The starting design is a 79-residue minibinder that lays two helices, joined by a long loop, against a largely helical face of a macro domain-containing protein from Eubacteriales. All structures and effects described here come from computational prediction, and real binding may differ.

Target: MNIREEQKDLFVVPQGYYLAHCISGDYALGAGIAKQFVDVYNMRYKLHSQYPIPDGEKYAHVGKAILVDNVFNLVTKPRCFQKPTYETLYDALVDMRDYCEEYDIVKIAMPRIGCGLDRLEWDKVYDMLETVFYTTDIEILICTL

Starting binder: ERHELTARAFQRFLRFWRSIFEDRFNNGHSSPYYNPYDSDTDSDHDDDDDDHSSDSYSDFLKFFRRMLERAMERLRRRQ

This is the structural model for those sequences.
Amino acid sequence: MNIREEQKDLFVVPQGYYLAHCISGDYALGAGIAKQFVDVYNMRYKLHSQYPIPDGEKYAHVGKAILVDNVFNLVTKPRCFQKPTYETLYDALVDMRDYCEEYDIVKIAMPRIGCGLDRLEWDKVYDMLETVFYTTDIEILICTL
Amino acid sequence: ERHELTARAFQRFLRFWRSIFEDRFNNGHSSPYYNPYDSDTDSDHDDDDDDHSSDSYSDFLKFFRRMLERAMERLRRRQ
Repeated sequence: MNIREEQKDLFVVPQGYYLAHCISGDYALGAGIAKQFVDVYNMRYKLHSQYPIPDGEKYAHVGKAILVDNVFNLVTKPRCFQKPTYETLYDALVDMRDYCEEYDIVKIAMPRIGCGLDRLEWDKVYDMLETVFYTTDIEILICTL
Repeated sequence: ERHELTARAFQRFLRFWRSIFEDRFNNGHSSPYYNPYDSDTDSDHDDDDDDHSSDSYSDFLKFFRRMLERAMERLRRRQ
């Protein structure tokens, strides 16, 4: 794997990249970069339409990567007001990796996931990305402002 | 070479989670009253949500075992 960081708008990365960002299992997408995914992709509607929350449940399963279009929605917490853990982010990243290996996805772009509003430390999340993707040929582009 | 790569990947896995565990242990997750289910914990509700001394450590061990099982399953599939 190859991880690099660039000062770049995530929404203008070249064709051929899949995107990744974190969401809550209630599909709120109301804060941070998730609002741009709503504006650009209509992501909240598509999540509810294509991956409805199971009957009798309050949120989608935490620790999963949900692919819509070319966007991996990493479910790292149950509801929007909660916080992820390193465990839930790790689970979602492993799920995404497994999908990428099965479908020959080799280029992923993402923000500094889990940081800022989610309060995980970037040095730990960076180490996590290296750990999860170590055995893969996947290129990871970290887009910063 | 395949075996050496697998061993290195496993060593990175252990090193990473040791680092997380050490940070968690050093940064005050030893308190039995710290509850990651904070949607209900700001109230005075006192349900049995496992405020015992083993809660955070036990949850980590369950997670670690599950991750280890996933790694072994992935290795089996790649044979």

The first helix brings Phe13, Phe16, Trp17 and Ile20 against a target surface formed by Tyr86, Tyr90, Met128 and their neighbours, while its N-terminal end rests on target Tyr134. The second adds Phe63 and Met67 beside Tyr90. Binder arginines on both helices pair with the target's Glu87, Asp91, Glu101 and Glu130. Each mutant is compared with the template, the best design so far, which is initially this one.

According to the prediction, L5V makes the binder no better or worse at holding the target. Leu5, early in the first helix, lies against target Tyr134, whereas the shorter valine only grazes Tyr134 and Thr135. That hydrophobic contact seems to contribute little, and the template keeps leucine.

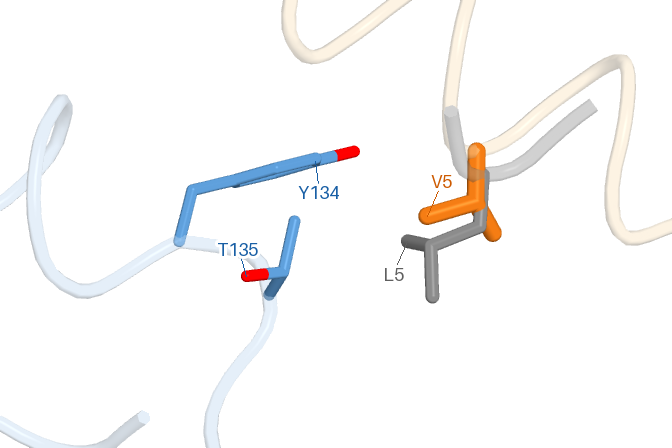
L5V beside target Tyr134 and Thr135, with the old side chain gray, the new one orange and target residues blue. In every panel, a dashed line is a polar contact in that particular model; the text counts only contacts that most of the models share.

With W17Y introduced, predicted affinity falls steeply. Trp17, in the first helix, nestles against target Tyr86, Glu87 and Tyr90, and with tyrosine there the binder cannot be placed reliably. The smaller, more polar ring probably fails to cover the surface that the indole does. Tryptophan stays.

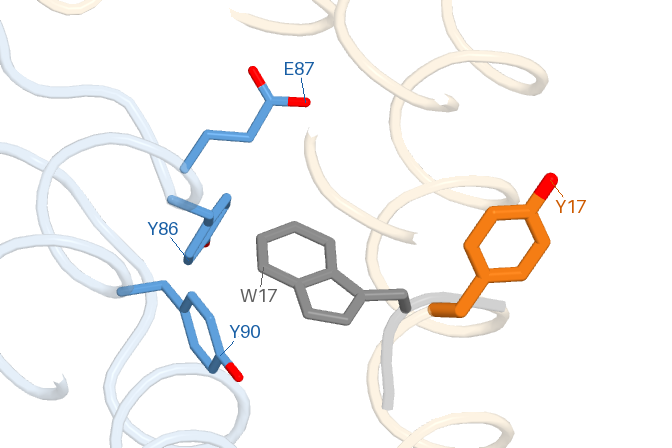
W17Y with target Tyr86, Glu87 and Tyr90.

The R66E mutant comes out even with the template in computed affinity. Arg66, on the second helix, forms a salt bridge with target Asp91, while glutamate finds no lasting partner. Even a charge reversal is tolerated, perhaps because binder Arg70 also pairs with Asp91. The substitution is not kept.

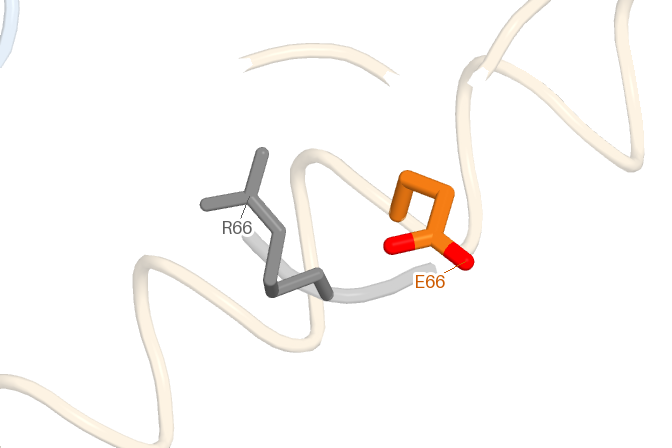
R66E, with the old binder overlaid on the new pose and no target residue near enough to draw.

F63W is predicted to hold the target about as well as the template does. Phe63, on the second helix, touches target Glu87 and Tyr90. Tryptophan does likewise and adds packing and a hydrogen bond to Asp91, which binder Met67 now also reaches. There is evidently room for a larger ring, but no clear reward, so phenylalanine remains.

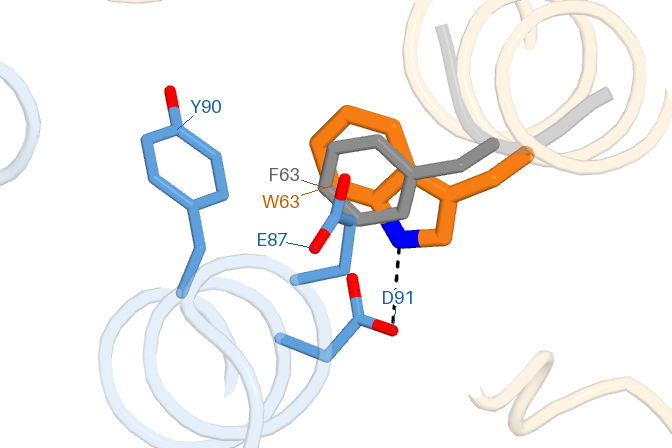
F63W with target Glu87, Tyr90 and Asp91.

With D23W, the modelled affinity holds steady. Asp23, late in the first helix, pairs with target Lys124 but sits near the like-charged Glu121. Tryptophan gives up both the attraction and the repulsion and leans on Lys124 instead. Binder Ser19 loses its hydrogen bond to that lysine, while Tyr37 gains one to target Asp91. These changes may simply cancel, and the template is unchanged.

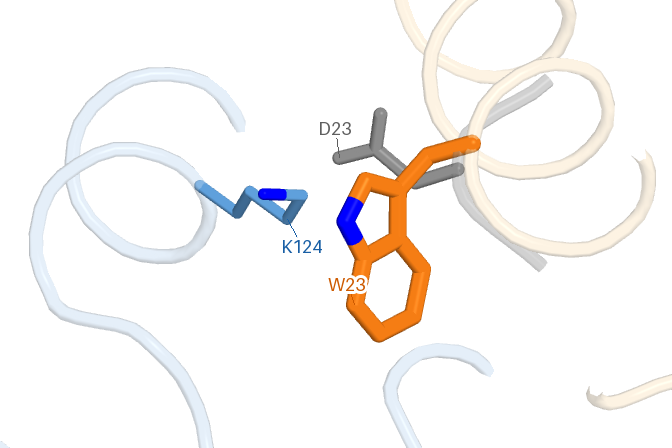
D23W with target Lys124.

The A9M mutant comes out ahead in predicted affinity. Ala9, in the first helix, touches target Tyr134, and the longer methionine reaches Thr135 in the adjoining loop. Binder Leu5 leaves Tyr134, and Asp23 now rests against target Lys124 without a salt bridge. The gain plausibly comes from a flexible hydrophobic chain filling space that a methyl group cannot. A9M becomes the template.

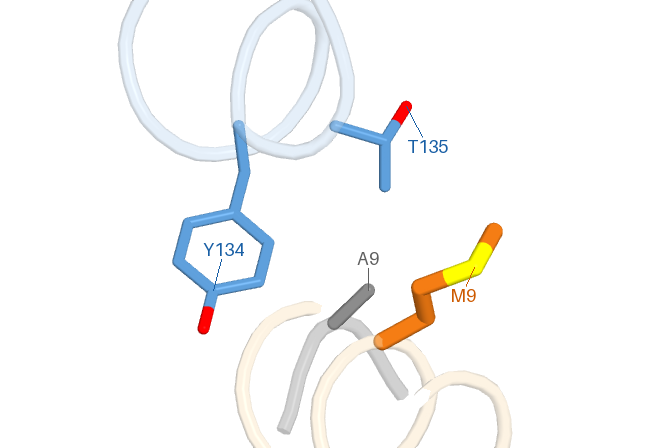
A9M with target Tyr134 and Thr135.

In the prediction, R66K neither tightens nor loosens the binder's hold. In the Met9 template, Arg66 no longer has a persistent target partner, and lysine finds none either. As with glutamate, the position appears indifferent to the change. Arginine is retained.

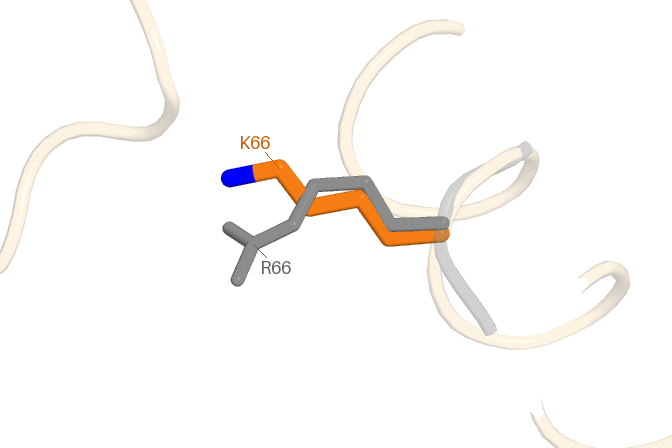
R66K, with no target residue near enough to draw.

With A7E introduced, expected affinity stays level. Position 7 is on the first helix but makes no consistent contact as either alanine or glutamate, so the new charge presumably faces solvent. A distant salt bridge appears between binder Arg78 and target Glu101, without evident benefit. Alanine stays.

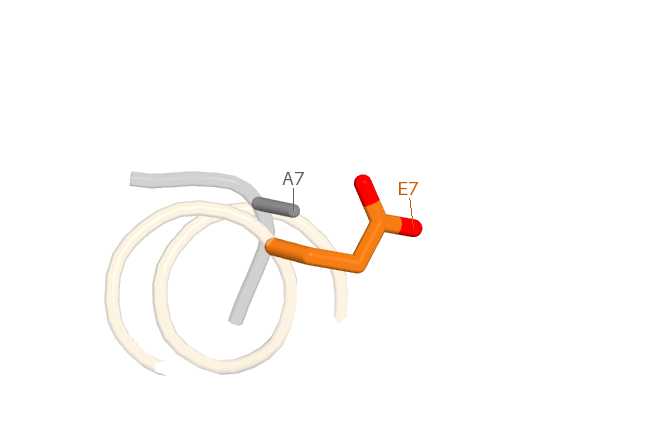
A7E, with no target residue within drawing range.

Set against the template, Y33H comes out even in modelled affinity. Tyr33, in the binder's long loop, lies against target Lys83 and Thr85, and histidine lets go of both. Binder Pro36 takes up Thr85, and Arg70 gains a hydrogen bond to the backbone of target Glu87. The loop contact looks replaceable, but the substitution is not adopted.

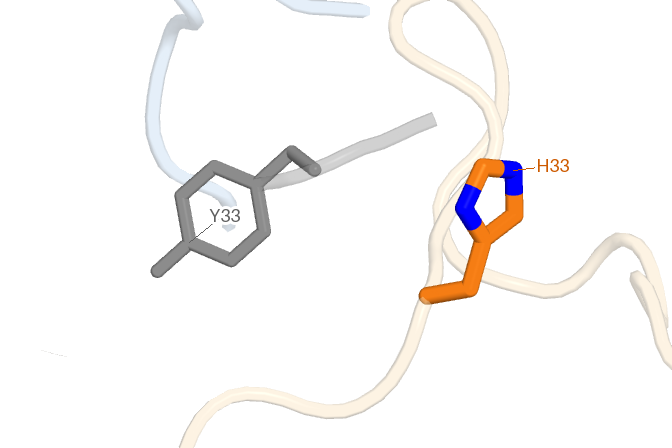
Y33H, with the old binder overlaid on the new pose and no target residue close enough to show.

According to the prediction, F63H makes the binder much worse at holding the target. Phe63 only brushes target Glu87 in this template, yet the histidine mutant has no dependable docking position. So slight a contact does not explain the loss. Since tryptophan was tolerated earlier, a large hydrophobic ring may be needed here, perhaps to support the binder's own helices. Phe63 stays.

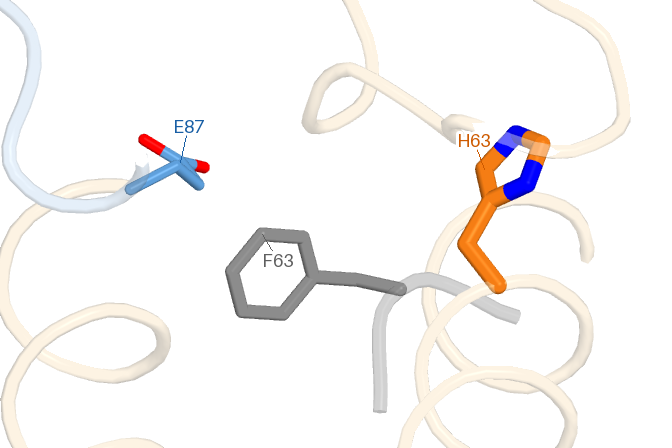
F63H, overlaid on the earlier design's pose, with target Glu87.

With R24Y, computed affinity drops sharply. Arg24, late in the first helix, forms a salt bridge with target Glu87, and tyrosine makes no stable contact in its place. The binder moves, bringing Phe63 and Arg66 to Glu87 and Met67 to Tyr90, while Arg78 loses its packing against target Asp98. The new contacts apparently cannot replace the original ion pair, and the mutant is dropped.

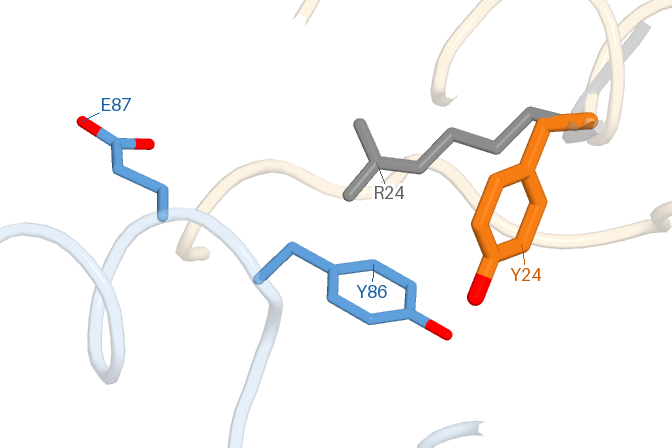
R24Y with target Tyr86 and Glu87.

The R24S mutant comes out far behind the template in predicted affinity. Serine has neither the reach nor the charge to pair with target Glu87, and no well-defined complex emerges. With a small side chain faring as poorly as a large one, tyrosine's bulk is unlikely to be the whole explanation. Arg24 is kept.

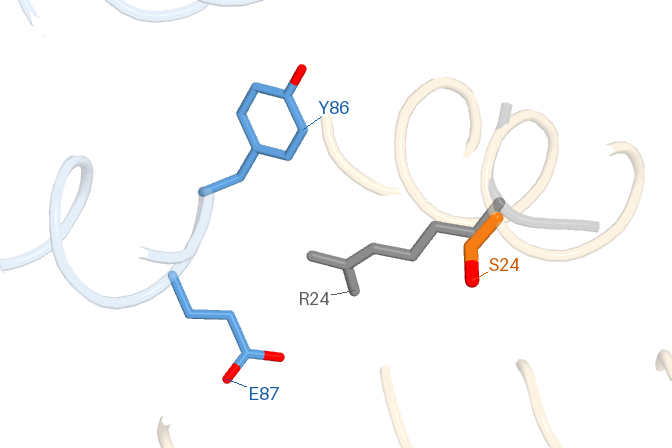
R24S with target Tyr86 and Glu87.

R70K is predicted to weaken the binder's hold greatly. Arg70, on the second helix, pairs with target Asp91, and lysine bridges both Asp91 and Glu87. Binder Phe63 and Arg66 also engage Glu87, and Met67 meets Tyr90, but Arg24 loses Glu87 and Arg78 comes off Asp98. Charge alone is not enough: arginine's longer reach and planar guanidinium may maintain the arrangement in which Arg24 finds its partner. The template stands.

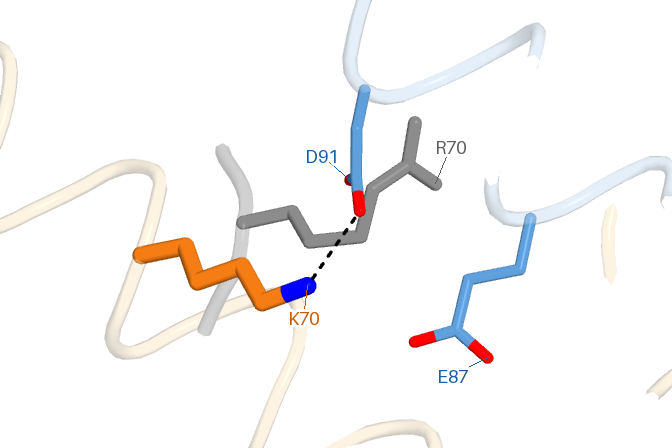
R70K, with the old binder overlaid on the new pose, beside target Glu87 and Asp91.

With R24A introduced, expected affinity falls a long way. Alanine cannot reach target Glu87, and the binder settles into a different position with the same contact changes seen for R24Y. Alanine favors helices, so the missing salt bridge is a likelier cause than a weakened helix. It is not carried forward.

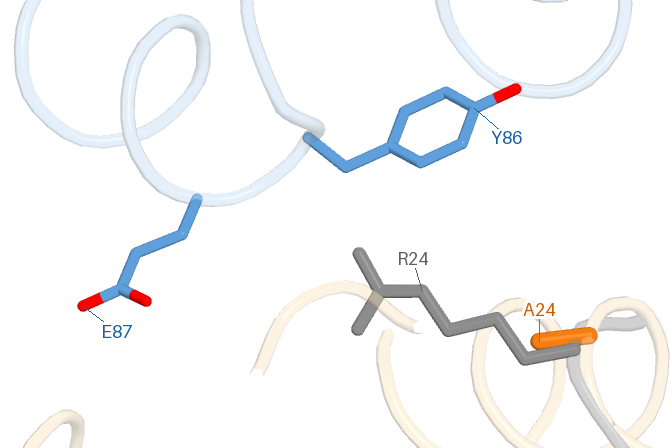
R24A with target Tyr86 and Glu87.

The M67A mutant comes out ahead of the template in computed affinity. Met67, on the second helix, presses against target Glu87, whereas alanine just skims Tyr90. The binder reseats itself, with Leu5 and Met9 gaining target Tyr134 and Arg12 settling against Glu130. In exchange, Arg74 leaves target Val94, and Arg78 loses its packing and salt bridge with Asp98. Removing bulk here may let the first helix sit more snugly. The template now carries A9M + M67A.

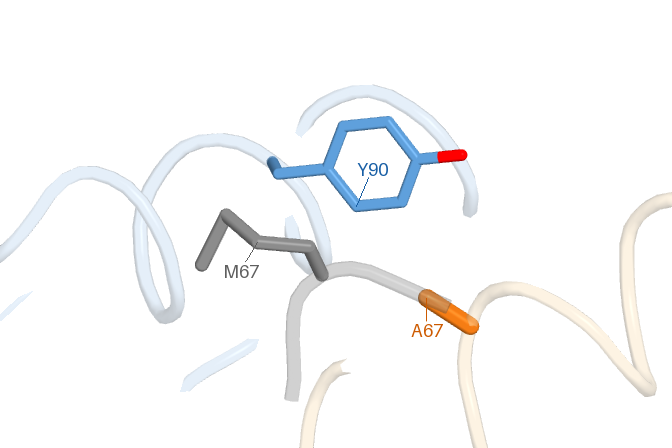
M67A, with the old binder overlaid on the new pose, beside target Tyr90.

According to the prediction, R24N leaves this new template far worse at holding the target. Asparagine is polar but short and neutral, and nothing replaces the salt bridge to target Glu87. Further along the helix, binder Leu5 loses target Tyr134 and Phe13 loses Thr131, which suggests that Arg24 helps seat the entire helix. The substitution is discarded.

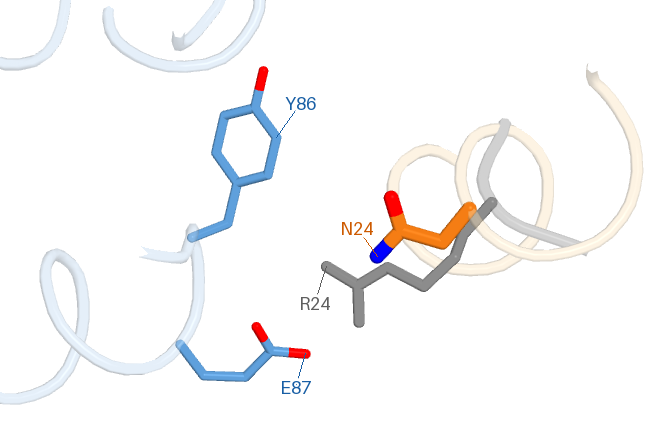
R24N with target Tyr86 and Glu87.

The best design overall is A9M + M67A, whose confidently modelled interface is predicted to be much stronger than the starting one.

Final binder: ERHELTARMFQRFLRFWRSIFEDRFNNGHSSPYYNPYDSDTDSDHDDDDDDHSSDSYSDFLKFFRRALERAMERLRRRQ

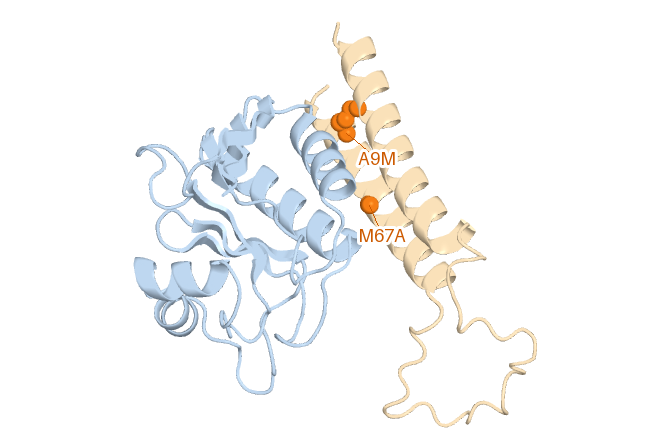
The final complex, with the target pale blue, the binder pale orange and the side chains at positions 9 and 67 shown as orange spheres.

For this target, the predictions favor a hydrophobic helical face bordered by well-placed arginines. On the binder, that means tryptophan at 17 against target Tyr86, Glu87 and Tyr90, arginine at 24 for Glu87, arginine at 70 for Asp91, and a large hydrophobic ring at 63. Methionine does better than alanine at 9, beside target Tyr134 and Thr135, while the reverse holds at 67. Binder Phe13, Phe16 and Ile20 complete the hydrophobic face, and Arg12, Arg74 and Arg78 meet further target carboxylates, though none of these was varied.

Binder positions 5, 7, 23, 33 and 66 tolerate the substitutions tried, so a salt bridge in the model is not necessarily one that matters. What the predictions argue against is a neutral residue at 24, lysine at 70, tyrosine at 17 and histidine at 63, even though the last three look like conservative substitutions.